A lysine on one of the target's helices sits in the middle of this site, with glutamates, small hydrophobic residues and further lysines around it. The target is a translation initiation factor 3 C-terminal domain-containing protein from Pentapetalae, and the binder is a nanobody. All structures and binding effects described here are predicted, not measured.

Target sequence: MDLKELKMGYNIDVHDYSVRLKAAQKFLKDGDKVKVIVNLKGRENEFRAKAVELLKQFQIDVGELATLEGKNFKDRNMFIVLVPNKILLQKAQDQPKEND

Starting nanobody: QVQLQESGGGLVQAGGSLRLSCAVSGIAVSDAFMYWYRQAPGKQRELVAIIDTDGSTIYADSAKGRFTISRDNTKNTVYLQMDNLKPEDTAVYYCNAWYNSYDYWGQGTQVTVSS

Predicted complex (target, then binder):
């Protein structure tokens, strides 16, 4: 189990976001942890709310492939750590569940 | 299951104050990221304030210095104290909980600020 890092700007566009989401899904299916990072520079408070929103959406979009192991929203190096949800990943491979 | 119920909205004159409440069931408010959002007619929903599981807070620029998010863990309730209200604060205010892999929404409460 390795820790893979994915970095995003708080203003990332849809295409670049999609690339990182697909990479995260692949890493999680391979059994790796994923650290998703938004590094804020300069004006911290103006962009902190946007960074939290981005990281929140990323975890939601990953869905049941992972559970949240950790997060840091208290400084400029904002991140979440996603760990593979092996029970749900195994169930999805054998008999996919309906998800909303 | 997680449920959120907002209350405390209403009509207030500019310069006035309101306190919104969000009663939560199904999870402890201390285990979730709790949010206030607002949406004015014809506009996109926008973030107002966040309270993290450890009680630290983050505010949108439009809310800084006027609004305060807080919570009461014994009542399992999140609050938004809104002071020095302006007509541009008129919106439906939504409570949101980010818990685990899901986010949960309340139904919203209307705040109307008259000039």
């Amino acid at each position: 189990m390795d820790l893979k890092e994915l970095k995003m700007g708080y203003n990332i566009d849809v295409h670049d976001y999609s690339v990182r989401l697909k990479a995260a899904q692949k890493f999680l299916k391979d059994g790796d942890k994923v650290k998703v990072i938004v590094n804020l520079k300069g004006r911290e408070n103006e962009f902190r709310a946007k960074a939290v929103e981005l990281l929140k959406q990323f975890q939601i979009d990953v869905g049941e492939l992972a559970t949240l192991e950790g997060k840091n929203f208290k400084d400029r190096n904002m991140f979440i750590v996603l760990v593979p949800n092996k029970i749900l990943l195994q169930k999805a491979q054998d008999q996919p569940k309906e998800n909303d | 299951q997680v449920q959120l119920q907002e209350s405390g909205g209403g009509l207030v004159q500019a310069g006035g104050s309101l306190r919104l409440s969000c009663a939560v069931s199904g999870i402890a408010v201390s285990d979730a990221f709790m949010y206030w959002y607002r949406q004015a007619p014809g506009k996109q929903r926008e973030l107002v304030a966040i309270i993290d599981t450890d009680g630290s807070t983050i505010y949108a620029d439009s809310a800084k210095g006027r609004f305060t998010i807080s919570r009461d863990n014994t009542k399992n309730t999140v609050y938004l104290q809104m002071d020095n209200l302006k007509p541009e604060d008129t919106a439906v205010y939504y409570c949101n909980a980010w818990y685990n892999s899901y986010d949960y929404w309340g139904q919203g409460t209307q705040v109307t600020v008259s000039s």

Numbering runs sequentially along each chain, without an antibody scheme. That central lysine is target Lys56, initially surrounded by binder Tyr35, Tyr37, Asn96, Trp98 and Asp103. Each variant places substitutions in the incumbent, the best nanobody so far, and is compared with it.

Problem. What do D52R in CDR2 and Y102R in CDR3 do to the starting design?

Solution. Predicted binding is greatly reduced, and the variant cannot be placed reliably. Binder Asp52 only grazes target Lys71 and Phe73, as binder Tyr102 does target Glu64. An arginine near Lys71 may be repelled, though either substitution could be responsible.

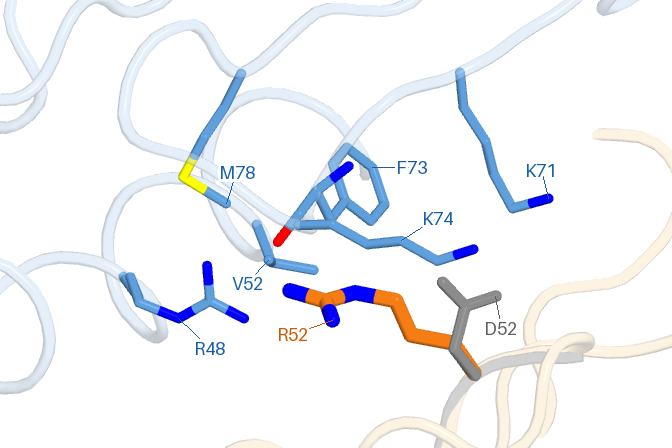
D52R, laid onto the earlier pose near target Lys71, Phe73 and Lys74, with the old side chain gray, the new one orange and target residues blue. Only one of the repeated predictions is pictured each time, with dashes for its possible hydrogen bonds; the text goes by what most predictions agree on, which may be fewer bonds.

Problem. How does F33L in CDR1 fare with D54L in CDR2?

Solution. The calculation strongly disfavors the pair and finds no dependable pose. In the incumbent, binder Phe33 rests against target Lys71 and Phe73, while binder Asp54 forms a salt bridge with target Lys74. Leucine cannot supply that charge, a plausible cost.

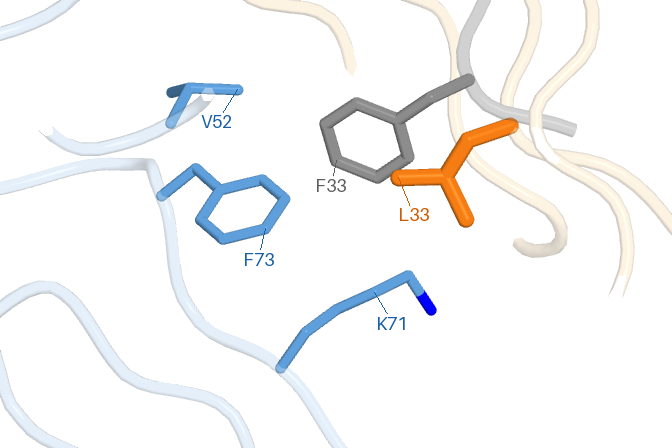
F33L beside target Val52, Lys71 and Phe73.

Problem. What follows from N100R and S101I, both in CDR3?

Solution. This is a poorer predicted binder, with an uncertain pose. Binder Asn100 only brushes target Leu68, and binder Ser101 target Gln59 and Ala66. Such faint contacts do not explain the result.

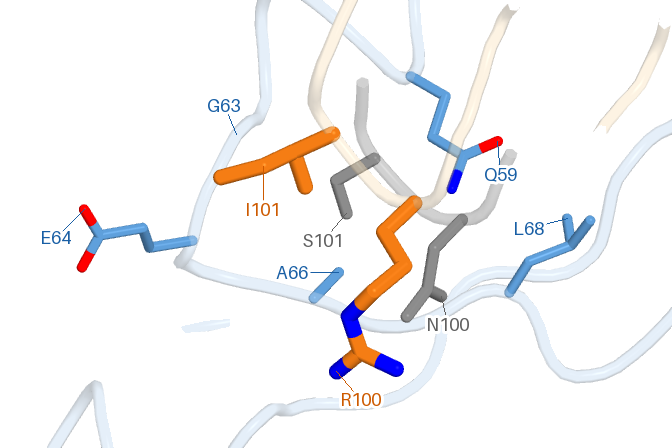
N100R and S101I near target Gln59, Ala66 and Leu68.

Problem. Suppose the substitutions are D54F and N100S?

Solution. Predicted binding is reduced, and no clear pose emerges. Phenylalanine cannot keep the salt bridge to target Lys74, which seems a likelier cause than shortening the peripheral binder Asn100.

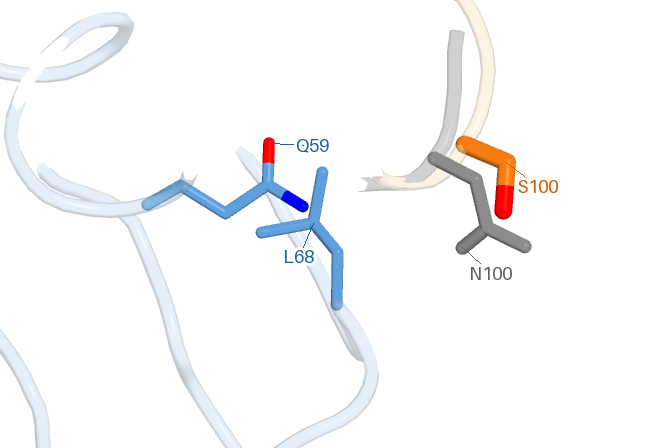
N100S near target Gln59 and Leu68.

Problem. What happens when F33L is paired with Y102F?

Solution. Predicted binding is essentially unchanged. Binder Leu33 meets target Lys71 and Phe73 just as phenylalanine does, and binder Phe102 gives up only a faint contact with target Glu64. Position 33 apparently needs no aromatic ring, which points to D54L as the trouble in the earlier pairing.

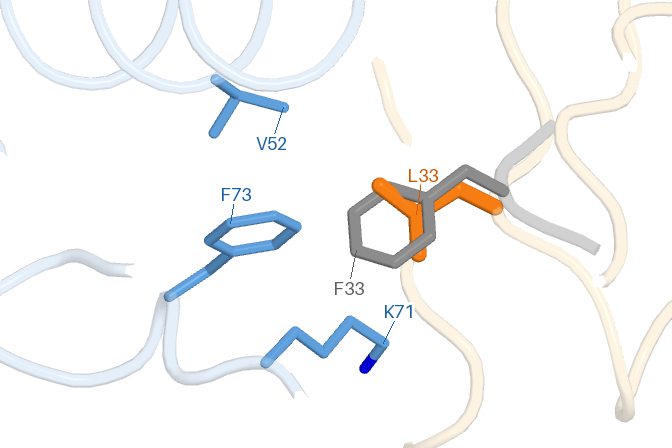
F33L with target Val52, Lys71 and Phe73 around it.

Problem. How do D54W and the CDR3 substitution W98D compare with the incumbent?

Solution. They are computed to be very unfavorable, leaving no trustworthy pose. Binder Trp98 lies against target Lys56, Gln59 and Phe73 and hydrogen-bonds to Gln59. Aspartate offers little of that nonpolar surface, and D54W also removes the partner of target Lys74.

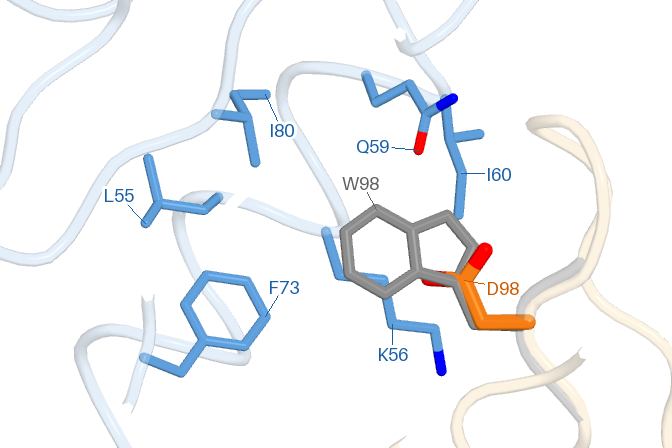
W98D, laid onto the earlier pose near target Lys56, Gln59 and Phe73.

Problem. What is the effect of F33I together with W98F?

Solution. Predicted binding is greatly improved, and this variant becomes the incumbent. Binder Ile33 keeps contact with target Lys71. Binder Phe98 lies against target Lys56, Gln59 and now Ile60, losing tryptophan's hydrogen bond. Neither new residue retains the contact with target Phe73.

Elsewhere, binder Ser101 now hydrogen-bonds to target Gln59, binder Lys64 meets target Asn45, and binder Asp52 forms a salt bridge with target Lys71. The smaller side chains may let the nanobody settle more snugly, but their contributions cannot be separated.

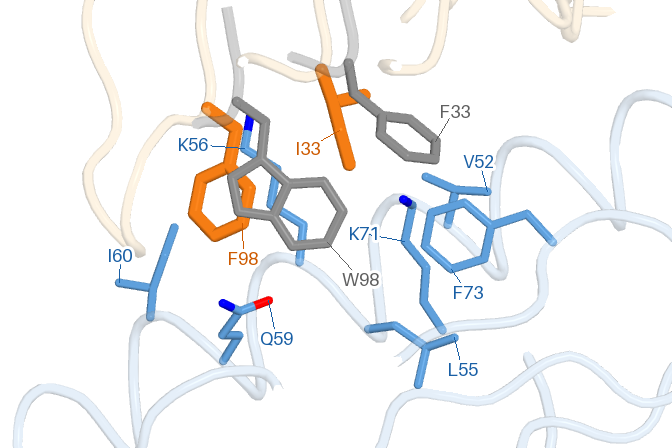
F33I and W98F among target Lys56, Gln59, Ile60, Lys71 and Phe73.

Problem. With Ile33 and Phe98 carried forward, what do D52Y and S101I do?

Solution. The result is a much poorer predicted binder that cannot be positioned with confidence. Tyrosine lacks the charge to pair with target Lys71, and isoleucine lacks the hydroxyl that bonds to target Gln59. Either loss could matter.

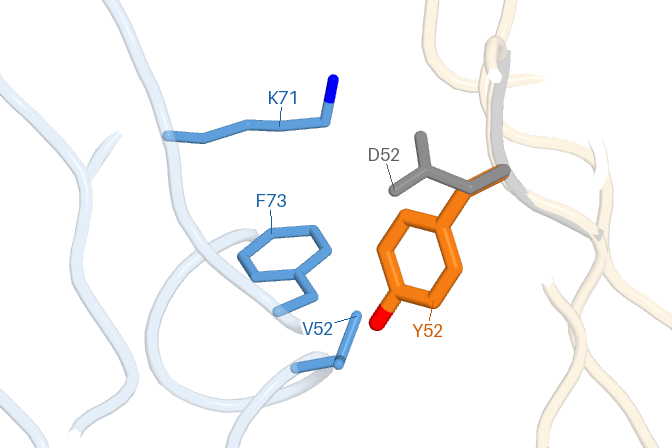
D52Y, laid onto the earlier pose near target Val52, Lys71 and Phe73.

Problem. How does the incumbent respond to D54E and F98W?

Solution. Predicted binding falls sharply. Binder Glu54 preserves the salt bridge to target Lys74. Binder Trp98 regains its hydrogen bond to target Gln59 but loses target Ile60, and binder Leu47 loses contact with target Glu53. The larger ring is a suspect, though the longer acid may also contribute.

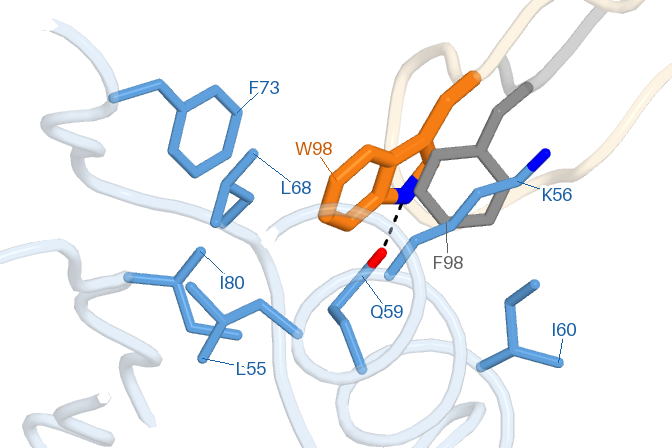
F98W beside target Lys56, Gln59, Ile60 and Phe73.

Problem. And if F98W is combined with S101T?

Solution. This variant is strongly disfavored by the calculation. Binder Trp98 touches target Lys56, Gln59 and Phe73 but misses Ile60. Binder Thr101 only skims the surface, losing serine's hydrogen bond to target Gln59, although Trp98 and the backbone of binder Asn100 both bond to that residue. The two tryptophan variants suggest that reaching Ile60 matters more than extra hydrogen bonds, though neither isolates the effect.

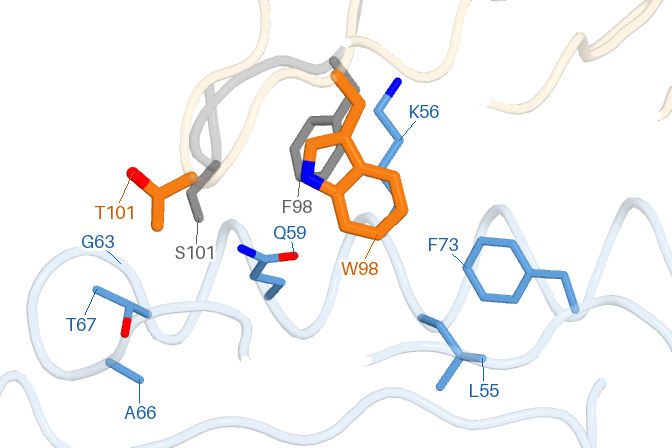
F98W and S101T near target Lys56, Gln59, Ala66 and Phe73.

Problem. What comes of Y59Q in CDR2 and N96D in CDR3?

Solution. Predicted binding stays about level, so the incumbent stands. Binder Asp96 turns a hydrogen bond to target Lys56 into a salt bridge. Binder Gln59 keeps only a light touch on target Ala49, where tyrosine also brushes target Asn45 and Glu46, and binder Lys64 loses Asn45. A gain and a loss may cancel, or neither may matter much.

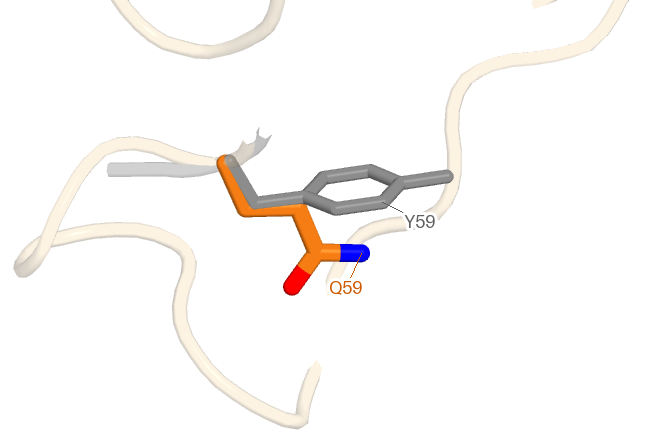
Y59Q, with no target residue close enough to be drawn.

Problem. How do N96R and F98H fare?

Solution. They are computed to be highly unfavorable, and the pose is unresolved. Arginine would bring a positive charge to where binder Asn96 hydrogen-bonds to target Lys56. Histidine, more polar than phenylalanine, probably suits target Ile60 less well.

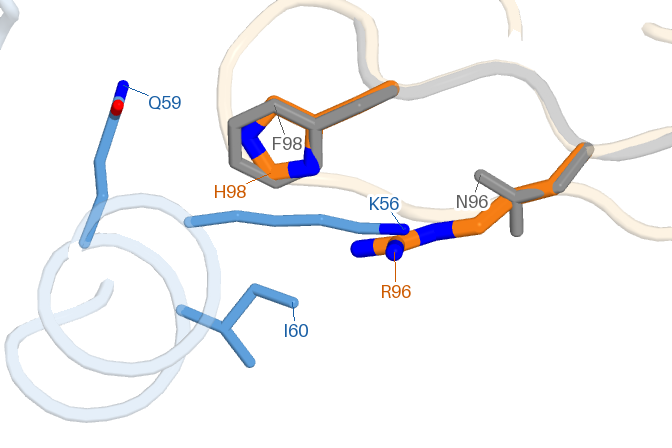
N96R and F98H, laid onto the earlier pose near target Lys56, Gln59 and Ile60.

Problem. What about Y35D in CDR1 with D54Y?

Solution. Predicted binding is much reduced, with no reliable placement. Binder Tyr35 lies against target Val52 and Lys56, and aspartate there might leave a charge beside the nonpolar valine. D54Y also gives up the salt bridge to target Lys74.

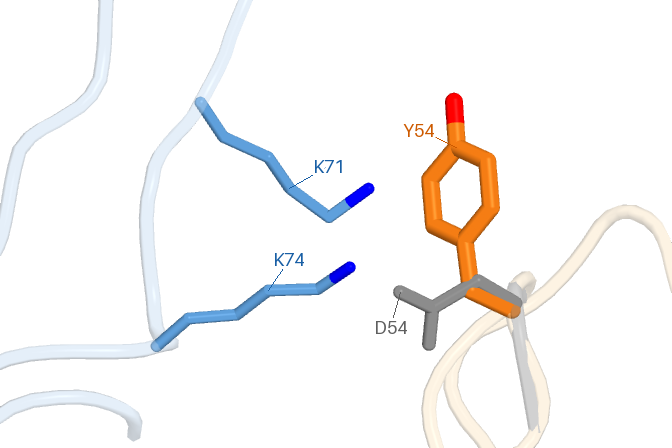
D54Y, laid onto the earlier pose near target Lys71 and Lys74.

Problem. What results from Y35W and D52V?

Solution. The calculation disfavors this variant by a wide margin. Binder Trp35 adds target Glu53 to its contacts with target Val52 and Lys56. The binder's new valine meets target Phe73 but cannot keep the salt bridge to target Lys71. The added packing may not repay the lost charge pair, or tryptophan may crowd the helix.

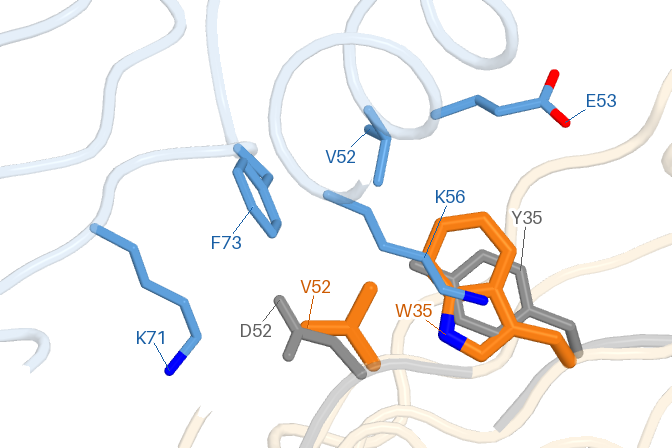
Y35W and D52V among target Val52, Glu53, Lys56, Lys71 and Phe73.

Problem. How does Y59E fare alongside D103F in CDR3?

Solution. This is a far poorer predicted binder, without a dependable pose. Binder Asp103 pairs with target Lys56 and touches target Ile60, and phenylalanine cannot provide the polar partner. Glutamate at binder position 59 might also repel target Glu46.

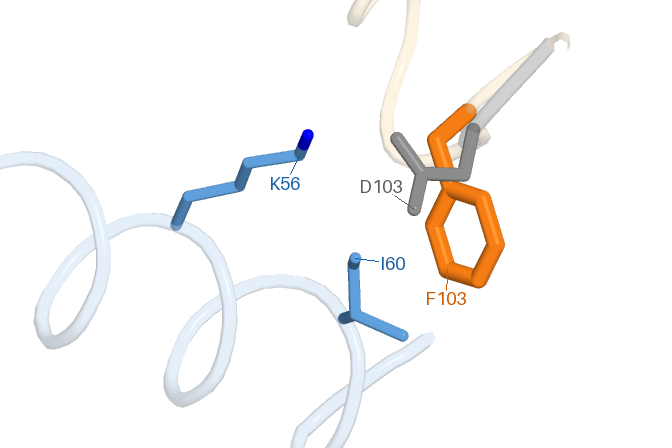
D103F, laid onto the earlier pose near target Lys56 and Ile60.

Problem. What do Y35L and D103Q do?

Solution. Predicted binding is improved, and the variant becomes the incumbent. Binder Gln103 replaces the salt bridge to target Lys56 with a hydrogen bond and lies against both Lys56 and Ile60. Binder Leu35 leaves target Val52 and only grazes Lys56. Binder Leu47, Asp61 and Lys64 lose their packing against target Glu53, Glu46 and Asn45, respectively. Glutamine's longer side chain may fit better, but the contacts do not fully explain the gain, and neither substitution is tested alone.

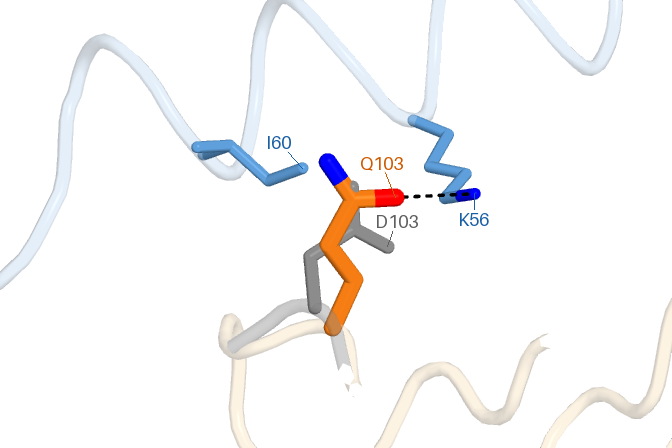
D103Q beside target Lys56 and Ile60.

The best design overall carries F33I, Y35L, W98F and D103Q. It is a far better predicted binder than the start, with a moderately confident modelled interface.

Final nanobody: QVQLQESGGGLVQAGGSLRLSCAVSGIAVSDAIMLWYRQAPGKQRELVAIIDTDGSTIYADSAKGRFTISRDNTKNTVYLQMDNLKPEDTAVYYCNAFYNSYQYWGQGTQVTVSS

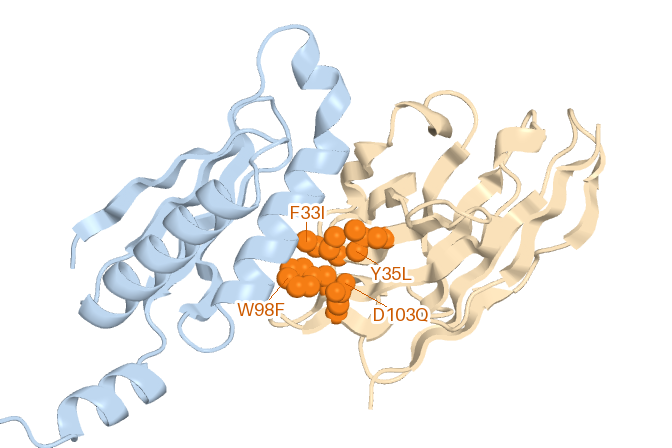
The final complex, with the target pale blue, the binder pale orange and side chains that differ from the start as orange spheres.

The predictions favor surrounding target Lys56 with hydrogen-bond partners, here binder Tyr37, Asn96 and Gln103, and a salt bridge there appears optional. They favor phenylalanine at binder position 98, reaching target Ile60, with binder Ser101 bonding to target Gln59. Aliphatic side chains serve at binder positions 33 and 35. Binder Leu47, Ile50 and Ile58, never varied, cover target Arg48, Ala49 and Val52.

The predictions also favor keeping binder Asp52 and Asp54 opposite target Lys71 and Lys74, since every variant replacing either is disfavored, although always with a second substitution. They argue against positive charges facing the target's lysines, tryptophan or polar residues in place of Phe98, and bulkier side chains at position 101. Added acid near target Glu46 also deserves caution, as binder Asp61 already lies close to it.